Side-chain changes in a nanobody against the ribonuclease P protein

Target, a bacterial ribonuclease P protein component: MLAKENRLKKKNDFARVMASGGMAGGPWLVLRFVKNQLEVSRAGFVCSKKTAKRAVDRNRIKRQLRESMRRVWLEMATGYDLVLIVRTPLMGQPFDEIQAALEKLLKKARLLKNNN

Starting nanobody, numbered sequentially along its chain: QVQLVESGGGSVQAGGSLRLSCAASGNTDIIDIMGWFRQGPGKEREGVASILADNGTTYYTDSVKGRFTISQDNAKNTIYLQMNSLKPEDTAMYFCAGFDMGGLDDDDSEYDIYWGRGTQVTVSS

Backbone model:
């Protein structure tokens, strides 16, 4: 799980990220991001009721995304607030496919330290 | 259960102004954040401005600060985007969005996103 200081939870922070111009999209996920004034990056995860009706399914995918993000965390640029939004095709996919989709999206957004 | 309808788009010369409206209907009490997004030709949809429904705190993307103002009229369940000093690069389809952030615990926050159909803004040189 992501450390407490690396979680984006507050309404004000979400509102700020959602107003940003930074975005990367894929078939399974949408990433929105903006520079913050901190020394660390923070991530929030969104799975709407339209995407998955059952709360258990929404919570499961968010846990899988938090773990995927934890595994790539040291390779990420610092000083960004991120919101990851789940799209329907992601639901029910194997964990390695979810992790690969996340890593591809972070590379597309140029948020990896070694972003070749 | 929430419906968003944008209006006020159109064509304007550079330096001009437009005011967009987004009327919300249905179960609007669940909406915590309202915002404006835009999508230009060949570009991905980007954020423009947001406003917290309960206290009116606002945020803007850098390229519009000082030119655009988001506001709300709670009596009409409507938000606005006042766009001044318009530039050709502001040309885009503008979308209204509403966010229901749900009140679960820290690990299980539930969000819903509602989108309008968009209204076109075209700024000519």

The nanobody's CDR1 and CDR2 meet a target helix bearing Lys11, Asn12, Phe14 and Ala15, while its framework lies against the target's Met18 and Met23. The acidic CDR3 reaches the target strand around Val46, the loop that follows it, and basic residues including Arg7, Arg58, Lys62 and Arg66. All structures and effects on binding described here are computed, with none measured in a laboratory. Each mutant is made from, and compared with, the best design so far, called the template.

I33V, in CDR1, decreases predicted affinity. Ile33 rests against the target's Phe14 and Ala15, whereas valine, one carbon shorter, keeps only Ala15. Reaching the aromatic ring seems to matter.

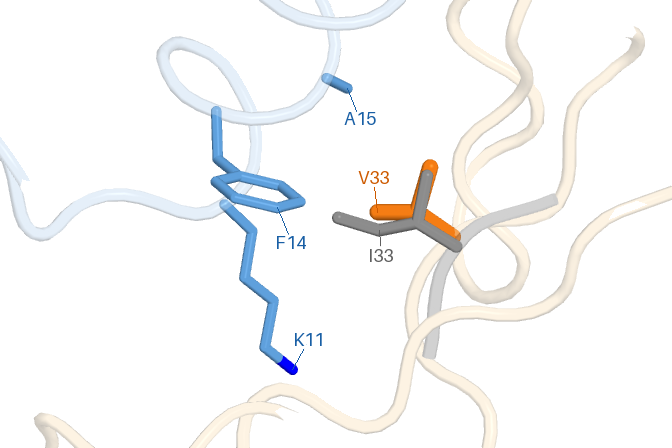
I33V, with the old side chain in gray, the new one in orange and target Lys11, Phe14 and Ala15 in blue. In every panel, a dashed line is a polar contact in that particular model; a bond that most other predictions lack is treated as absent in the text.

The CDR2 mutant D54S is less likely to bind, by the model. Asp54 only grazes the target's Lys11, and serine makes no lasting contact. Elsewhere, the binder's Tyr59 gains a hydrogen bond to the target's Asn12 backbone, while CDR3 gains packing with Phe14 and loses some with Ser48 and Ile85. A negative charge near Lys11 may help even without close contact.

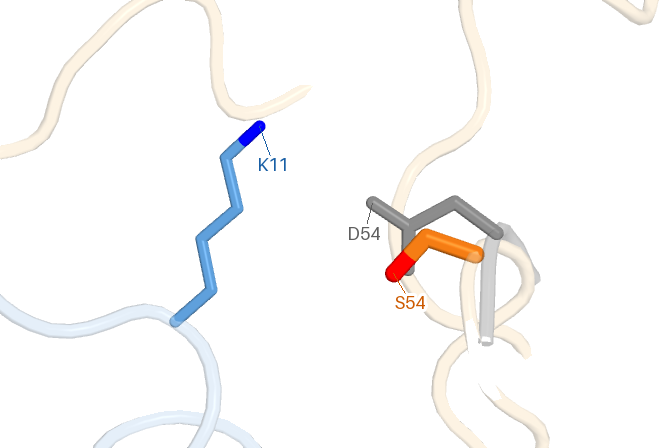
D54S beside target Lys11.

With D106R, in CDR3, predicted affinity decreases sharply. Neither side chain holds a stable target contact, and the only loss is packing between binder Ser50 and target Ala15, so the contacts do not explain the size of the drop. One possibility is that swapping a negative charge for a positive one is costly near so basic a surface.

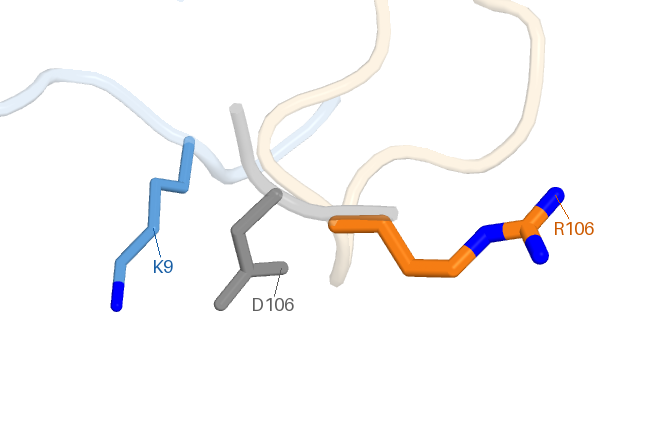
D106R with target Lys9.

S109Y leaves predicted affinity about the same. Ser109 hydrogen-bonds through its backbone to the target's Lys62. Tyrosine instead lies against the target's Leu2, Arg7, Phe45 and Arg66 and forms hydrogen bonds with the Leu2 and Phe45 backbones, while binder Asp54 gains a salt bridge to Lys11. However, binder Glu110 loses its salt bridge to Arg58, and binder Asp112 loses contacts with Ser48 and the Lys49 backbone. The gains and losses may cancel, and the template keeps serine.

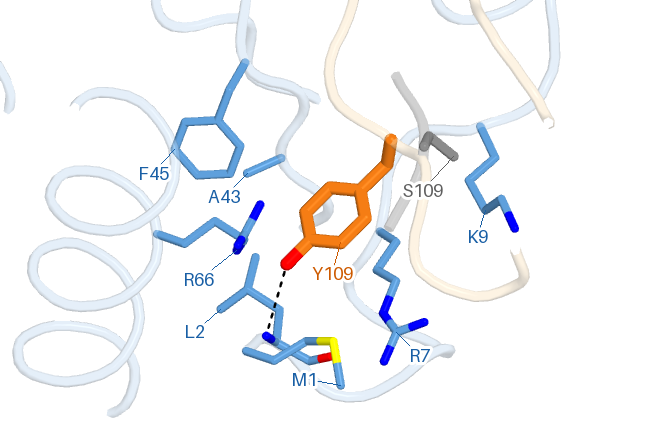
S109Y, with the old binder overlaid on the new pose, among target residues including Leu2, Arg7, Phe45 and Arg66.

Together, I33L and L52I make the nanobody far less likely to bind, by the model. Leu33 keeps the target's Ala15 but loses Phe14, as valine did, and position 52 shifts from the target's Lys11 and Asn12 to Asn12 and Ala15. Some packing elsewhere also disappears, although binder Asp112 gains a salt bridge to Lys49. Both changes preserve size and hydrophobicity, which suggests that this helix is sensitive to side-chain shape, but neither can be blamed alone.

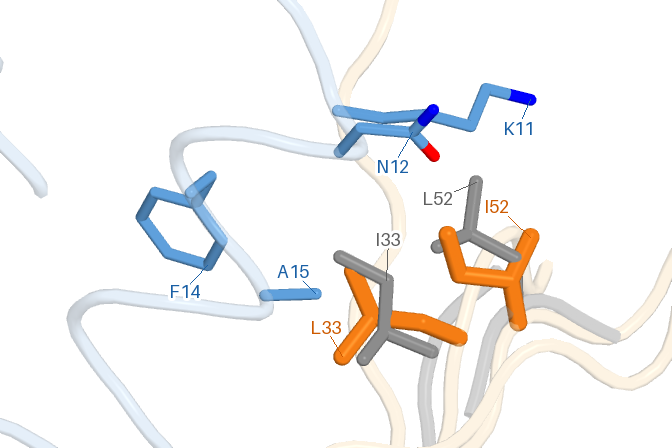
I33L and L52I with target Lys11, Asn12, Phe14 and Ala15.

Pairing Y59F with S109M decreases predicted affinity. Phe59 covers the target's Asn12, Ala15 and Arg16 as tyrosine does, but lacks the hydroxyl. Met109 trades the backbone hydrogen bond to target Lys62 for contact with Phe45, and framework Phe37 loses the target's Arg32. The cost could come from either change.

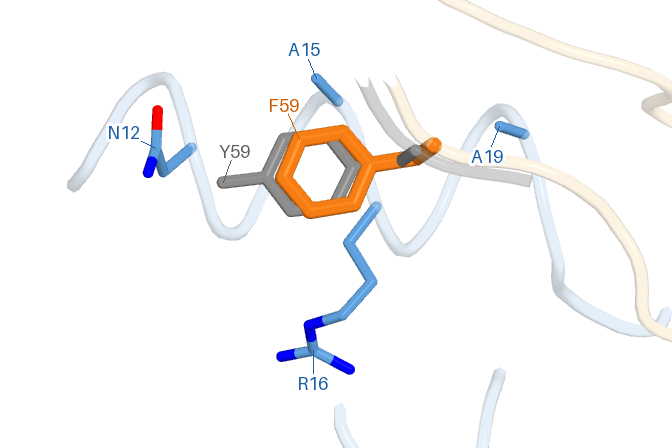
Y59F with target Asn12, Ala15, Arg16 and Ala19.

D32S, in CDR1, brings a large decrease in predicted affinity. Asp32 lies against the target's Lys11 and forms a salt bridge with it, whereas neutral serine hardly reaches it. No other contact changes, so this charge pair is probably an important anchor.

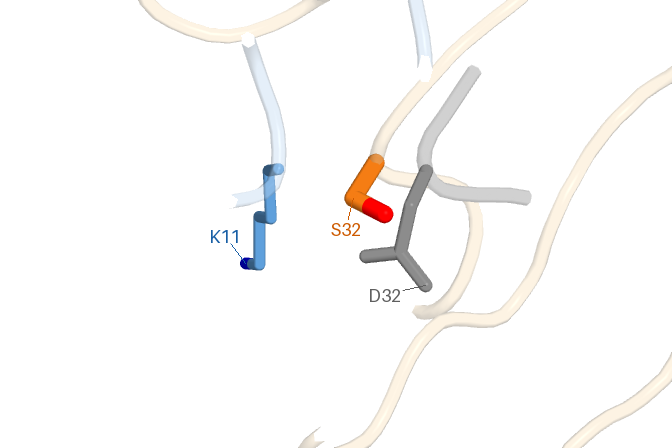
D32S beside target Lys11.

The mutant carrying S109V and I113Q is much less likely to bind, by the model. Val109 preserves the backbone hydrogen bond to target Lys62. Ile113 sits against the target's Val46 and Ile85, but glutamine merely brushes Ile85. The binder's Tyr111 also loses Phe14, and its Ser50 loses packing with Ala15. A polar side chain on a hydrophobic patch is a plausible cause, though I113Q is not tested alone.

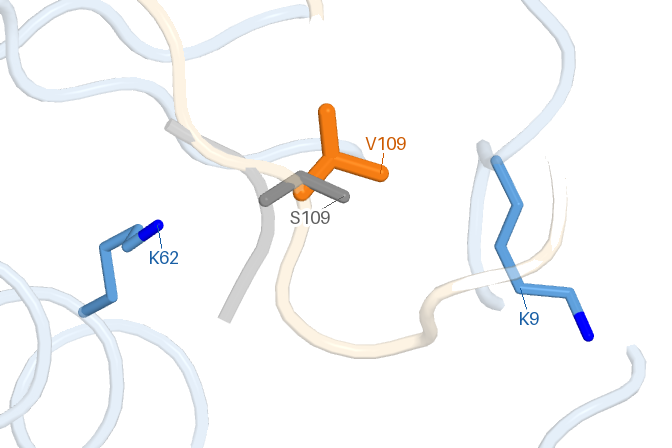
S109V with target Lys9 and Lys62.

L52V, in CDR2, increases predicted affinity. Valine keeps leucine's contacts with the target's Lys11 and Asn12, and the gains come from its binder neighbors: Asp54 forms a salt bridge to Lys11, Asn55 hydrogen-bonds to Asn12, and Tyr59 bonds to the Asn12 backbone. The smaller side chain may let CDR2 settle against the helix so that these polar groups can reach their partners. This mutant becomes the template.

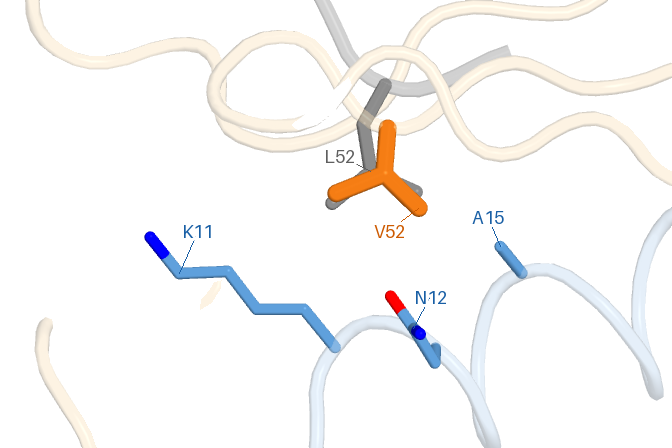
L52V with target Lys11, Asn12 and Ala15.

Predicted affinity decreases with D112T. Asp112 lies against the target loop at Ser48 and Lys49 and hydrogen-bonds to the Lys49 backbone. Threonine retains only a glancing contact with Ser48, and binder Asp107 loses its backbone hydrogen bond to Arg66. A neutral, branched side chain appears to be a poor substitute for the carboxylate here.

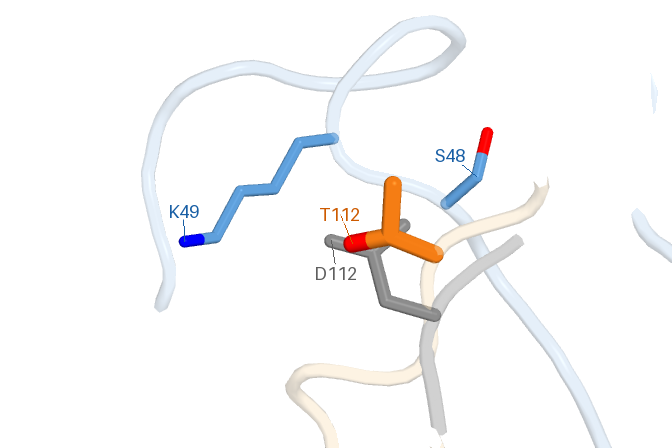
D112T beside target Ser48 and Lys49.

By the model, D105T makes binding less likely. Asp105 rests against the target's Lys9. Threonine instead bonds to that lysine through its backbone, and binder Leu104 comes into contact with it too. These additions apparently do not repay the loss of a negative charge beside a lysine.

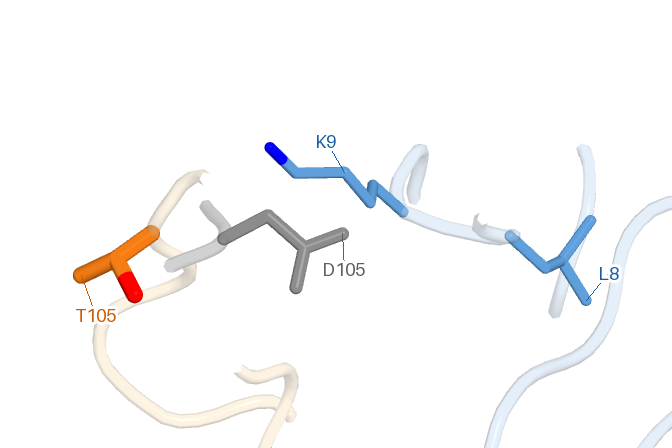
D105T with target Leu8 and Lys9.

D112G decreases predicted affinity steeply. Glycine gives up all of the aspartate's hold on the target's Ser48 and Lys49, and the adjacent binder Tyr111 loses Phe14. Added backbone flexibility may loosen this part of CDR3. Taken with the threonine result, this suggests that the aspartate side chain helps fasten CDR3 to the target loop.

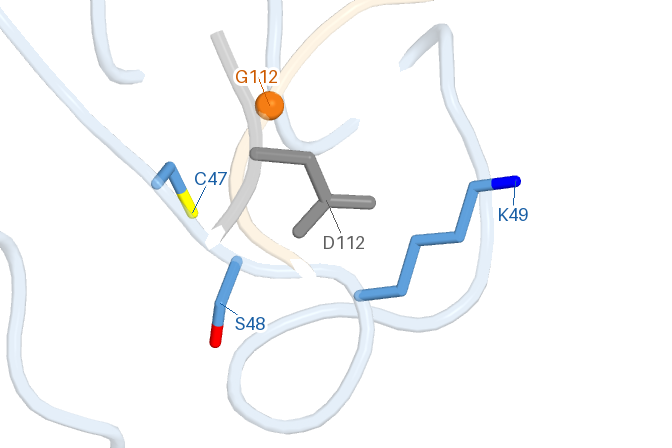
D112G with target Cys47, Ser48 and Lys49.

The S109T mutant is about as likely to bind as the template, by the model. Both residues hydrogen-bond to the target's Lys62 through the backbone, an interaction that an extra methyl group need not disturb. The change is not carried forward.

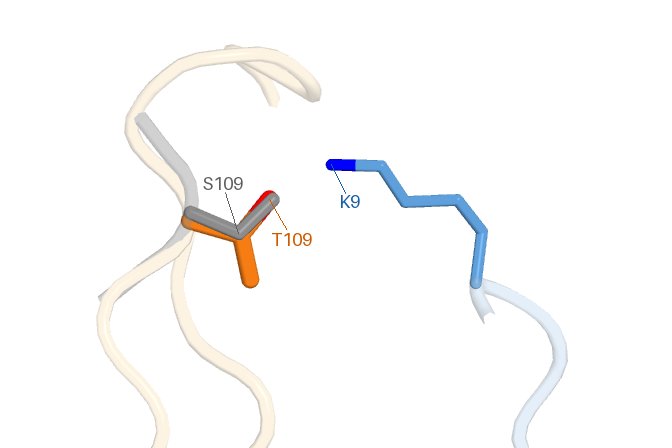
S109T with target Lys9.

With E110M, predicted affinity increases. Glu110 forms a salt bridge with the target's Arg58. Methionine gives that up and nestles between Phe45 and Cys47 on the target strand and Ile61 and Lys62 on the adjoining helix. Binder Tyr111 loses its packing with Val46 but now forms backbone-to-backbone hydrogen bonds with Phe45 and Cys47. The binder's Ile113 also gains Ser48, while its Ser109 releases Lys62. A flexible hydrophobic side chain seems to suit this pocket and to align CDR3 with the strand, outweighing the lost charge pair. E110M joins L52V in the template.

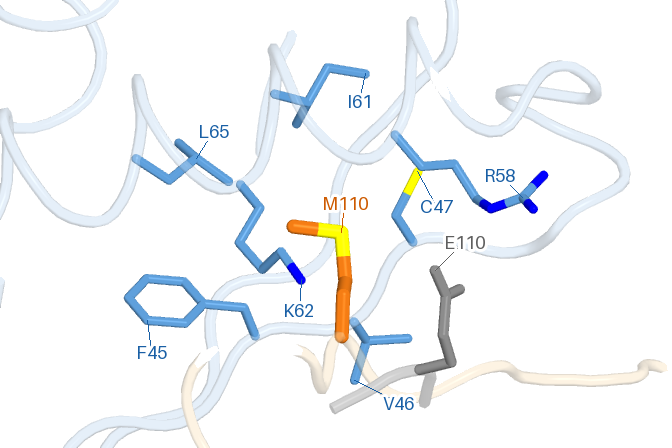
E110M among target residues including Phe45, Cys47, Arg58, Ile61 and Lys62.

Combining S109D with I113V makes the nanobody more likely to bind, by the model. In this template Ser109 only skims the target's Arg66. Aspartate forms a salt bridge with it, lies against target Phe45 and pairs with that residue backbone to backbone. Val113 keeps isoleucine's contacts with the target's Val46 and Ser48. Binder Asp108 adds a salt bridge to Lys62 and a backbone hydrogen bond to Lys9, while binder Asp112 loses Ser48. The new contacts suggest better charge matching and longer strand pairing, but the contributions of the two changes cannot be separated. Both are kept.

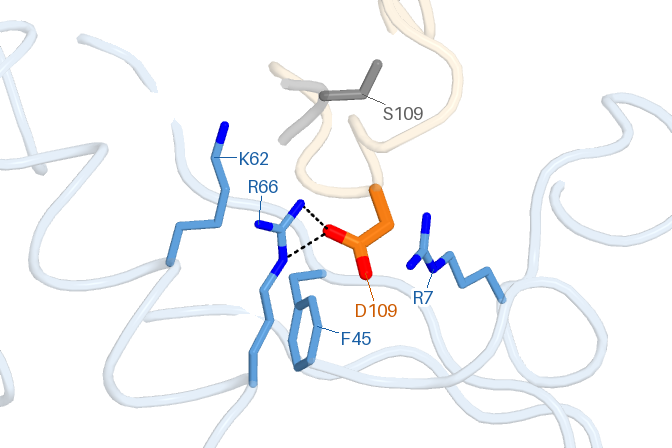
S109D, with the old binder overlaid on the new pose, beside target Arg7, Phe45, Lys62 and Arg66.

The best design carries L52V, S109D, E110M and I113V. Its predicted affinity is far above that of the starting nanobody, and its interface is modelled with confidence.

Final sequence: QVQLVESGGGSVQAGGSLRLSCAASGNTDIIDIMGWFRQGPGKEREGVASIVADNGTTYYTDSVKGRFTISQDNAKNTIYLQMNSLKPEDTAMYFCAGFDMGGLDDDDDMYDVYWGRGTQVTVSS

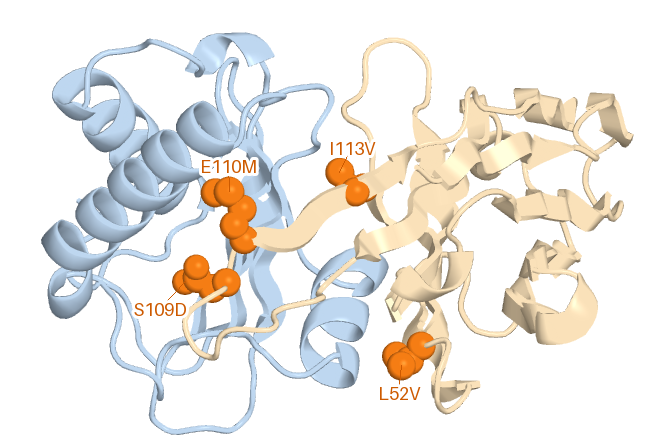
The final complex, with the target in pale blue, the binder in pale orange and side chains that differ from the start as orange spheres.

Against the target's Lys11 helix, the predictions favor a binder with aspartates at 32 and 54 facing the lysine, isoleucine at 33 to reach Phe14, and a compact valine at 52, with Asn55 and Tyr59 bonding to Asn12. Along the target's Phae45 strand they favor a CDR3 that pairs backbone to backbone, with methionine at 110 in the hydrophobic pocket and aspartate at 112 holding the Lys49 loop. Binder position 113 appears to need a hydrophobic side chain against Val46. Position 109 tolerates serine, threonine or tyrosine, and an aspartate there facing Arg66 is favored in combination with Met110 and Val113.

The predictions argue against shortening the binder's Ile33, removing its acids at 32, 54, 105 or 112, or placing arginine at 106. They also disfavor the pairs I33L with L52I, Y59F with S109M, and S109V with I113Q. On this basic target, negative charge is generally worth keeping in the model even where it makes little direct contact, with the exception of position 110, where a hydrophobic pocket lies within reach.